Mutations in a nanobody against a molybdopterin dinucleotide-binding domain protein

The target was a molybdopterin dinucleotide-binding domain-containing protein from the TACK group.

Target sequence: MQQKLNLILLTGRTIDQGVGKESGKGTKLYFESTTICYMDEVDMKAIGLRNNDHILVTSPEGSVVLRAVKHPRGAMPGMIYIPYGPWANSICSTDTTSIGMPSFKGTPVEVKPAPNQPILTLQELLRKEFGR

Starting nanobody, numbered sequentially along the chain: QVQLVESGGGLVQAGGSLRLSCAASRYTFSDYVMAWFRRAPGKEREFVAAIIDSGGKTYYADSVKGRFTISRDHAKNTVSLQMNSLRPEDTAVYYCAIFVNEEDGGPYILTGYWGQGTRVTVSA

Co-folded model of the target and the binder:
């Protein structure tokens, strides 16, 4: 069983249009909708993940703990999809626009299981990113 | 609905080259990822290469890096995979896929559309 995977992270402008219509960024719905990492079932099995297990996603920009969820719309082996939001942005390149522009971005990442590691709240994430 | 048609597969000797092509019909997307996958006999489908619409960034599986090149032609709405220095272990059915965000009034869902595949056989 592999200890980690090297995958391509895809991010896009999906969350602000969908989740933003229902709630603000501080709500539980927003938290649960934007801390998901969609993965292919084959990749999840390769590193022993079950649905909703925690994972550590590491890019050159940093790392973040997210919840792994089986991708619902077909196979995508070798890729992960994280909805655009503060958690995805914490590991994306800083040379992208700060506005949720309509474009996909690809980032090479390492993914490994992170059992018993918590997903940071929005406040905790902002404190980590801005250093208070 | 998006229809994807692959072409260019065939039989080639080790060390040879092939160029695969994939045409997306009926739709032009302004923001998408196009990718090639392959499935060798008795194995799961695996990622080969991708090109991301914005900026044209490319990504490759380690097993093909330096040998395969993905490219696209926006005017013809096609993506190609140039496969050089082919090895017997590259033998597989190669699938073209496109991933798009679909909006339906709720959260966006990343949707994958797949071609039927084209067979590549590399003989020793």
């Amino acid at each position: 069983m592999q200890q980690k995977l090297n995958l391509i992270l895809l991010t896009g402008r999906t969350i602000d249009q969908g989740v933003g219509k229902e709630s603000g960024k501080g709500t539980k719905l927003y938290f649960e909708s934007t801390t998901i990492c969609y993965m292919d079932e084959v990749d999840m099995k390769a590193i022993g993940l079950r649905n909703n297990d925690h994972i550590l996603v590491t890019s050159p920009e940093g790392s973040v703990v997210l919840r792994a969820v089986k991708h619902p719309r077909g196979a995508m082996p070798g890729m992960i999809y994280i909805p655009y939001g503060p958690w995805a942005n914490s590991i994306c390149s800083t040379d992208t626009t700060s506005i949720g522009m309509p474009s996909f971005k690809g980032t090479p990442v390492e993914v490994k299981p992170a059992p018993n590691q918590p997903i940071l709240t929005l406040q905790e994430l902002l404190r980590k990113e801005f250093g208070r | 609905q998006v229809q994807l048609v692959e072409s260019g597969g065939g039989l080639v000797q080790a060390g040879g080259s092939l160029r695969l092509s994939c045409a997306a019909s009926r739709y032009t997307f302004s923001d998408y990822v196009m990718a090639w996958f392959r499935r060798a006999p008795g194995k799961e489908r695996e990622f080969v290469a991708a090109i991301i619409d914005s900026g044209g960034k490319t990504y490759y599986a380690d097993s093909v890096k330096g040998r395969f090149t993905i490219s696209r032609d926006h005017a013809k709405n096609t993506v190609s995979l140039q496969m050089n220095s082919l090895r017997p272990e590259d033998t597989a059915v190669y699938y073209c896929a496109i991933f798009v965000n679909e909006e339906d009034g709720g959260p966006y869902i990343l949707t994958g559309y797949w071609g039927q595949g084209t067979r590549v056989t590399v003989s020793a």

All structures and binding outcomes were computed predictions, and none was measured.

Step 1. The starting design, the first reference, received A50R in CDR2 and E103R in CDR3. Ala50 had grazed target Met79, and Glu103 had made no lasting contact. The model indicated a much weaker interface, and both mutations were dropped. The variant could not be placed reliably, possibly because a long, charged arginine fitted poorly beside the nonpolar methionine.

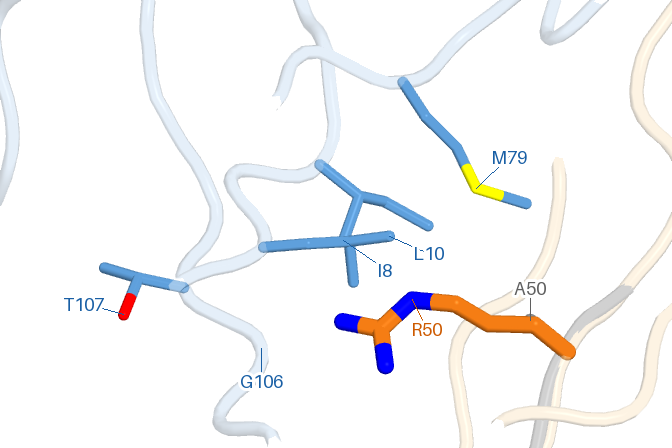
A50R overlaid on the reference pose, with the old side chain gray, the new one orange, and target residues including Leu10 and Met79 blue. Each close-up shows one of several predicted models, with close polar atoms joined by dashes; the text counts only contacts that most of the models share.

Step 2. V33E changed a CDR1 valine that lay against target Leu10 and Phe104, and T111R changed a CDR3 threonine hydrogen-bonded to target Arg73. Placed in the reference, the pair sharply reduced predicted binding and was rejected. No dependable pose emerged. Burial of a carboxylate among hydrophobic residues and repulsion between arginines were both plausible causes.

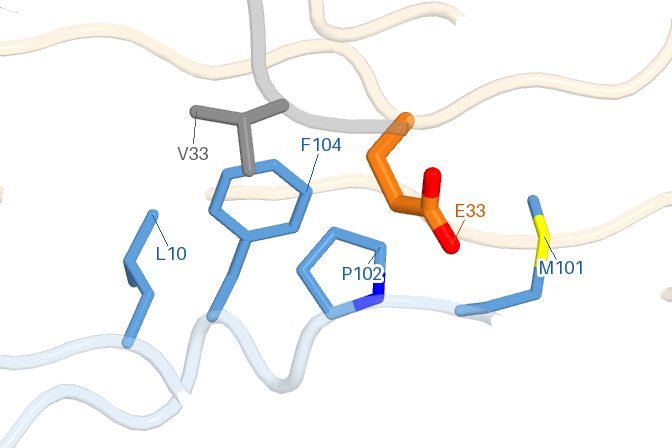
V33E with target Leu10, Pro102 and Phe104.

Step 3. D31Q, F99M, Y108K and L110Y were combined. Asp31 had contacted target Ser103 and Phe104, Phe99 target Met76 and Met79, and Tyr108 target Thr14. Leu110 had rested against target Tyr81 and Phe104, its backbone hydrogen-bonded to target His71. The mutant was classified by the model as strongly affinity-reducing and was discarded. Its placement was uncertain, but reshaping several packed side chains at once may have spoiled the fit.

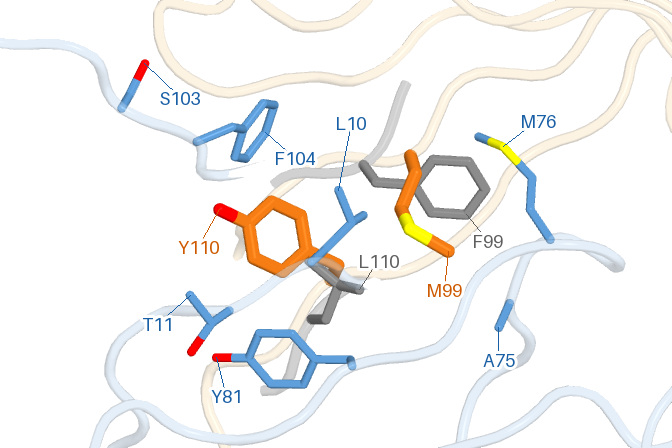
L110Y and F99M with target Leu10, Met76, Tyr81 and Phe104.

Step 4. Y32W, F99P, P107Q and L110N altered the hydrophobic contacts of Phe99 and Leu110, along with Tyr32, which brushed target Phe104, and Pro107, which had no stable partner. This variant was predicted to bind far more loosely and was not kept. No clear binding mode was found. Lost nonpolar surface or a backbone strained by Pro99 could have been responsible.

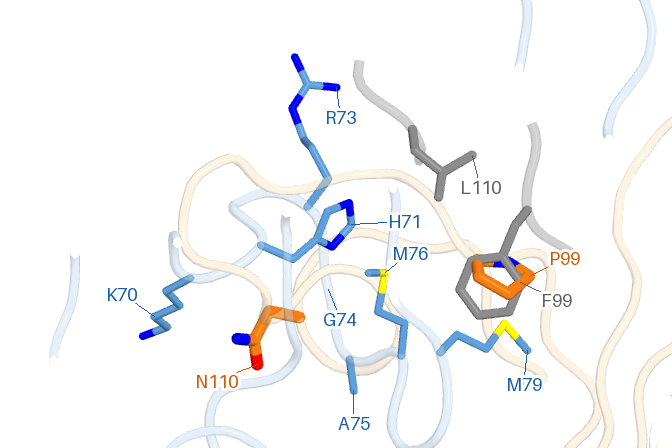
L110N and F99P overlaid on the reference pose, with target His71, Met76 and Met79.

Step 5. Y108Q and I109D replaced CDR3 residues lying against target Thr14 and Arg73, respectively. With these mutations, computed affinity fell steeply, and the reference stood. The complex was poorly defined. Although aspartate can pair with arginine, that opportunity apparently did not make up for removing the bulky side chains.

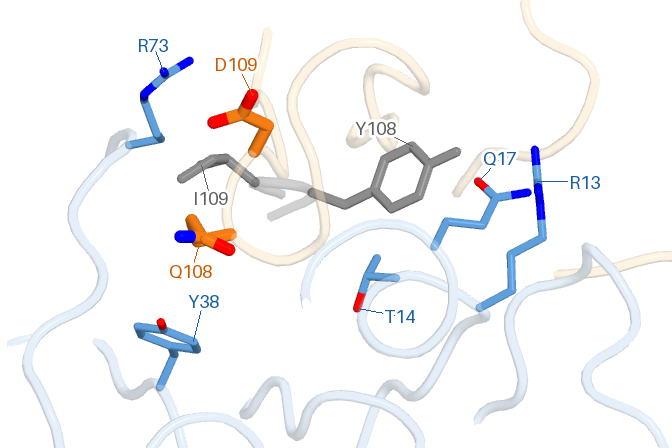
Y108Q and I109D overlaid on the reference pose, with target Thr14, Tyr38 and Arg73.

Step 6. S54G, L110P and G112R came next. Ser54 had made no persistent contact, Leu110 had met target Tyr81 and Phe104, and Gly112 had shared a backbone hydrogen bond with target Arg73. The variant was annotated as greatly lowering predicted affinity and was set aside. It had no reliable pose. A positive charge beside target Arg73 was one possible cause, though the mutations were not separated.

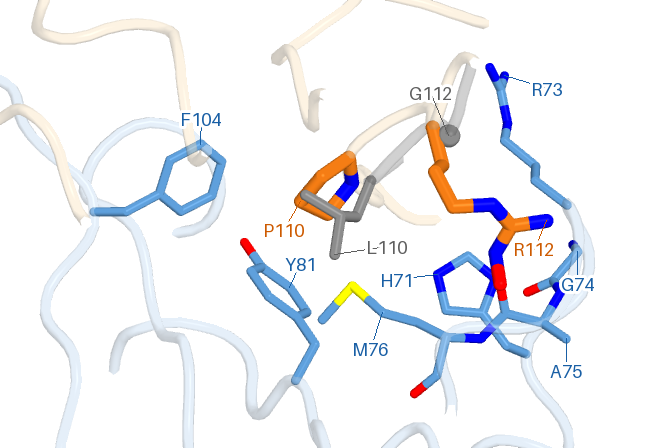
L110P and G112R with target His71, Arg73, Tyr81 and Phe104.

Step 7. D31E, I52V and G105F were made together. Asp31 and Ile52 had both touched target Phe104, the aspartate also hydrogen-bonding to its backbone, while Gly105 had no regular partner. The model reported a greatly weakened interface, and none was retained. The binding geometry was unresolved. A poorer fit around target Phe104 or lost glycine flexibility in CDR3 might have contributed.

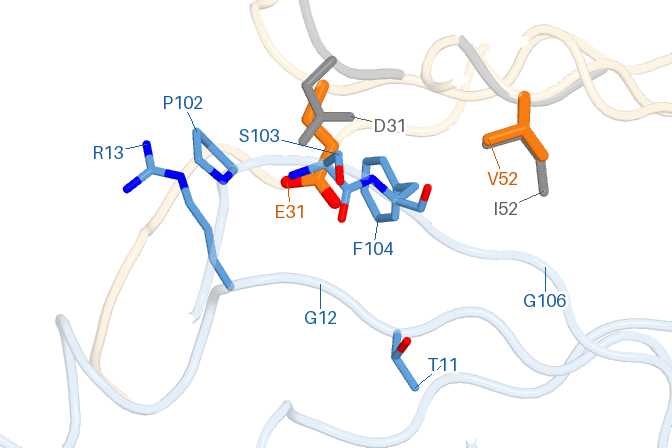
D31E and I52V overlaid on the reference pose, with target Ser103 and Phe104.

Step 8. G55E in CDR2 accompanied N101Q, I109L and G112P in CDR3. Gly55 had lacked a steady contact, Asn101 had touched target Phe104, and Ile109 and the Gly112 backbone had engaged target Arg73. Placed in the reference, the set shifted predicted binding favorably and became the new reference. Glu55 reached target Lys105, Gln101 added a hydrogen bond to target Tyr81, and Leu109 added contact with target Tyr38. Pro112 gave up the backbone hydrogen bond but lay against target Arg73 and Gly74. The broader contact probably outweighed that loss, although no single mutation could be credited.

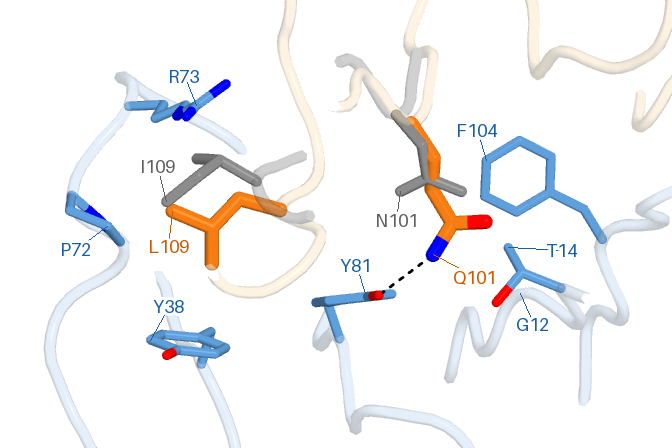
N101Q and I109L with target Tyr38, Arg73, Tyr81 and Phe104.

Step 9. D31E and Y32L changed CDR1, where Asp31 lay against target Ser103 and Phe104 and Tyr32 skimmed the latter. The mutant was classified as affinity-reducing in the prediction and was not adopted. Glu31 retained only target Phe104, and Leu32 made no consistent contact, suggesting that the original pair fitted this target loop more closely.

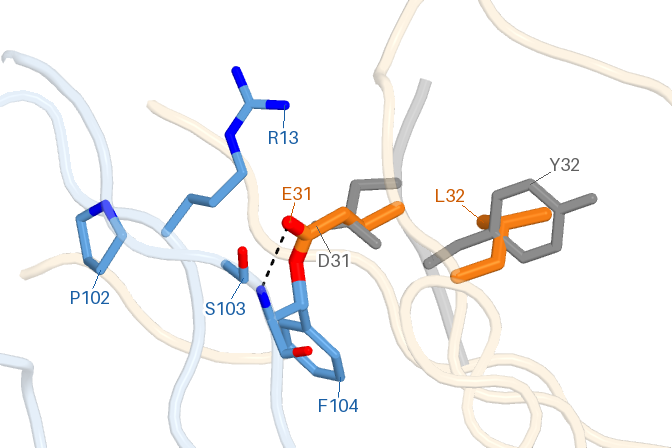
D31E and Y32L with target Ser103 and Phe104.

Step 10. D104E, P107L and L110P were introduced into CDR3. Asp104 had formed a salt bridge with target Arg73, Pro107 had no settled contact, and Leu110 had sat against target Leu10, Tyr81 and Phe104. The variant was predicted to bind about as tightly as the reference, which stayed in place. Glu104 kept the salt bridge and added packing against the arginine, while Leu107 grazed target Tyr38. Pro110 preserved the aromatic contacts and the backbone bond to target His71 but lost target Leu10. Elsewhere, Leu109 gained target Tyr81 and Pro112 lost target Arg73, so gains and losses may have cancelled.

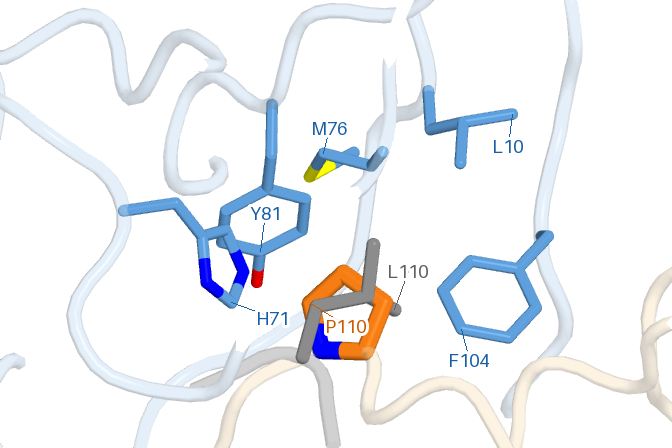
L110P with target Leu10, His71, Tyr81 and Phe104.

Step 11. L110Q replaced the leucine set among target Leu10, Tyr81 and Phe104, and P112Y replaced the proline against target Arg73 and Gly74. With the binder so modified, its expected affinity dropped sharply, and both mutations were discarded. No trustworthy complex resulted. A polar amide in a hydrophobic site, or a large ring crowding the target loop, could have explained this.

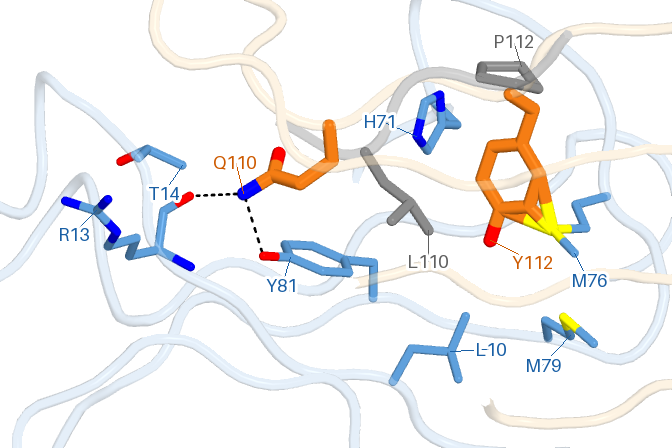
L110Q and P112Y with target Leu10, His71, Met76 and Tyr81.

Step 12. G56R was combined with D104E and P107L. Of the original residues, only Asp104 had a steady contact, its salt bridge to target Arg73. The model annotated the variant as affinity-enhancing, and it became the reference. Glu104 again added packing to the salt bridge, Leu107 lightly touched target Ile15 and Ser33, and Arg56 found no stable partner. Comparison with step 10 suggested that the shared mutations helped when Leu110 was retained, although an indirect effect of Arg56 could not be excluded.

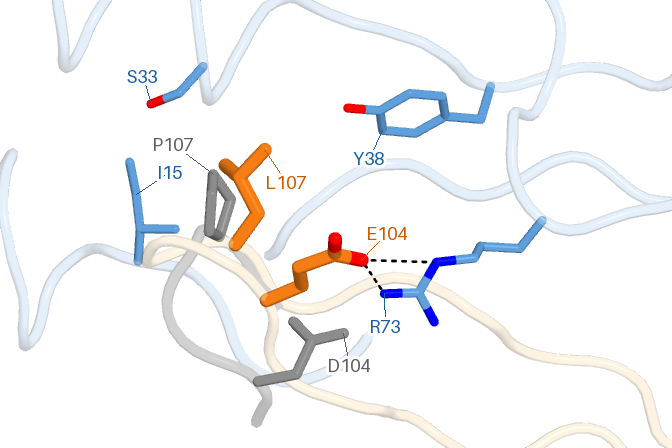
D104E and P107L with target Ile15, Ser33, Tyr38 and Arg73.

Step 13. S30D in CDR1 was paired with Y59F in CDR2. Ser30 had made no sustained contact, whereas Tyr59 had touched target Ile8 and Gly106 and hydrogen-bonded to that glycine's backbone. The model indicated a stronger interface, and both mutations entered the reference. Asp30 brushed target Ser103, and Phe59 covered target Ile8, Gly106 and Thr107. Binder Lys57 now bonded to the target Gly106 backbone, which may have compensated for the missing hydroxyl.

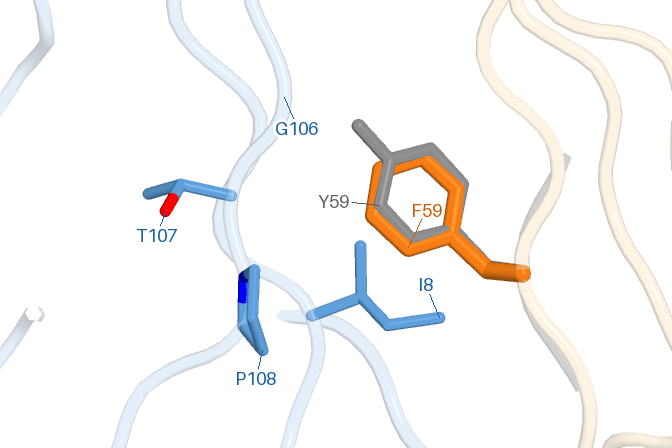
Y59F with target Ile8, Gly106, Thr107 and Pro108.

Step 14. E55A and F59N altered CDR2. Glu55 had lain along target Lys105 and hydrogen-bonded to the target Gly106 backbone, and Phe59 had contacted target Ile8, Gly106 and Thr107. Placed in the reference, the pair shifted predicted binding unfavorably and was dropped. Ala55 barely reached target Phe104 and Lys105. Asn59 hydrogen-bonded to target Gly106 but packed only against target Ile8. Binder Tyr108 gained contact with target Arg13, while binder Gly106 lost its backbone bond to target Val19. The smaller side chains probably covered the target strands less well.

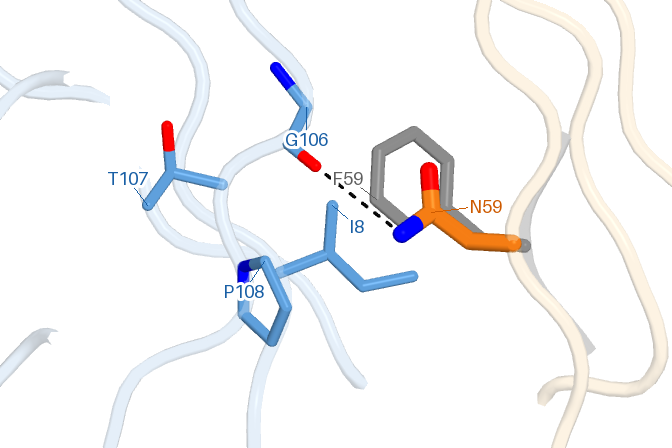
F59N with target Ile8, Gly106, Thr107 and Pro108.

Step 15. F99L, E103Q, L110D and T111W were applied to CDR3. Phe99 had met target Met76 and Met79, Leu110 target Leu10, Tyr81 and Phe104, and Thr111 target Arg73, while Glu103 had no fixed partner. The mutant was classified as severely reducing computed affinity, and the reference was unchanged. Its pose could not be established. Burying Asp110 in a hydrophobic site was a plausible cause, but the other mutations may have contributed.

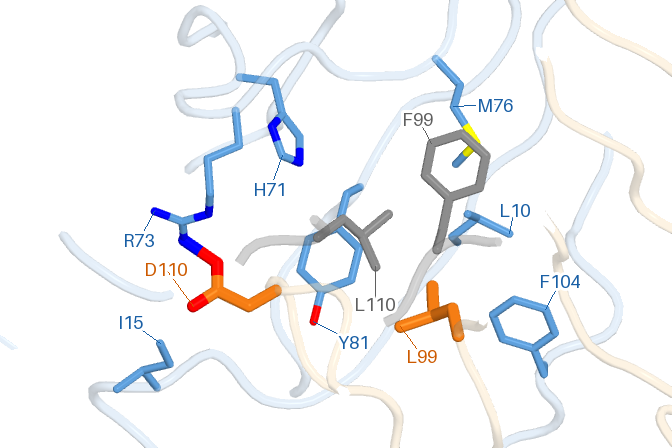
L110D and F99L with target Leu10, Met76, Tyr81 and Phe104.

The best design came from step 13 and carried S30D, G55E, G56R, Y59F, N101Q, D104E, P107L, I109L and G112P. It was predicted to bind far better than the starting nanobody, with a confidently modelled interface.

Final sequence: QVQLVESGGGLVQAGGSLRLSCAASRYTFDDYVMAWFRRAPGKEREFVAAIIDSERKTFYADSVKGRFTISRDHAKNTVSLQMNSLRPEDTAVYYCAIFVQEEEGGLYLLTPYWGQGTRVTVSA

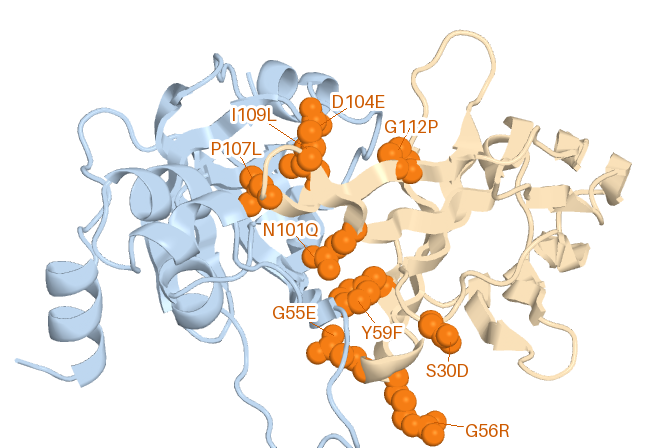
The final complex, with the target pale blue, the binder pale orange and side chains that differ from the start as orange spheres.

Overall, the predictions favored a hydrophobic center: binder Val33, Ile52 and Leu110 around target Phe104, Phe99 against target Met76 and Met79, and Phe47 and Phe59 against target Ile8. Around target Arg73, they favored salt bridges from Glu102 and Glu104, a hydrogen bond from Thr111, and nonpolar contact from Leu109 and Pro112. Longer polar side chains also accompanied improvement, with Gln101 bonding to target Tyr81 and Glu55 reaching target Lys105 and Gly106, as did Leu107, which ended up against target Val19.

Because every step combined mutations, the preferences at single positions remained inferences. The predictions disfavored variants with charge at binder positions 33, 50 or 109, arginine at 111 or 112, replacements for Asp31, Phe99 or Tyr108, or small side chains at both 55 and 59. At binder position 110, every variant with tyrosine, asparagine, glutamine or aspartate fared far worse, proline was tolerated in one combination, and all the favored designs kept leucine.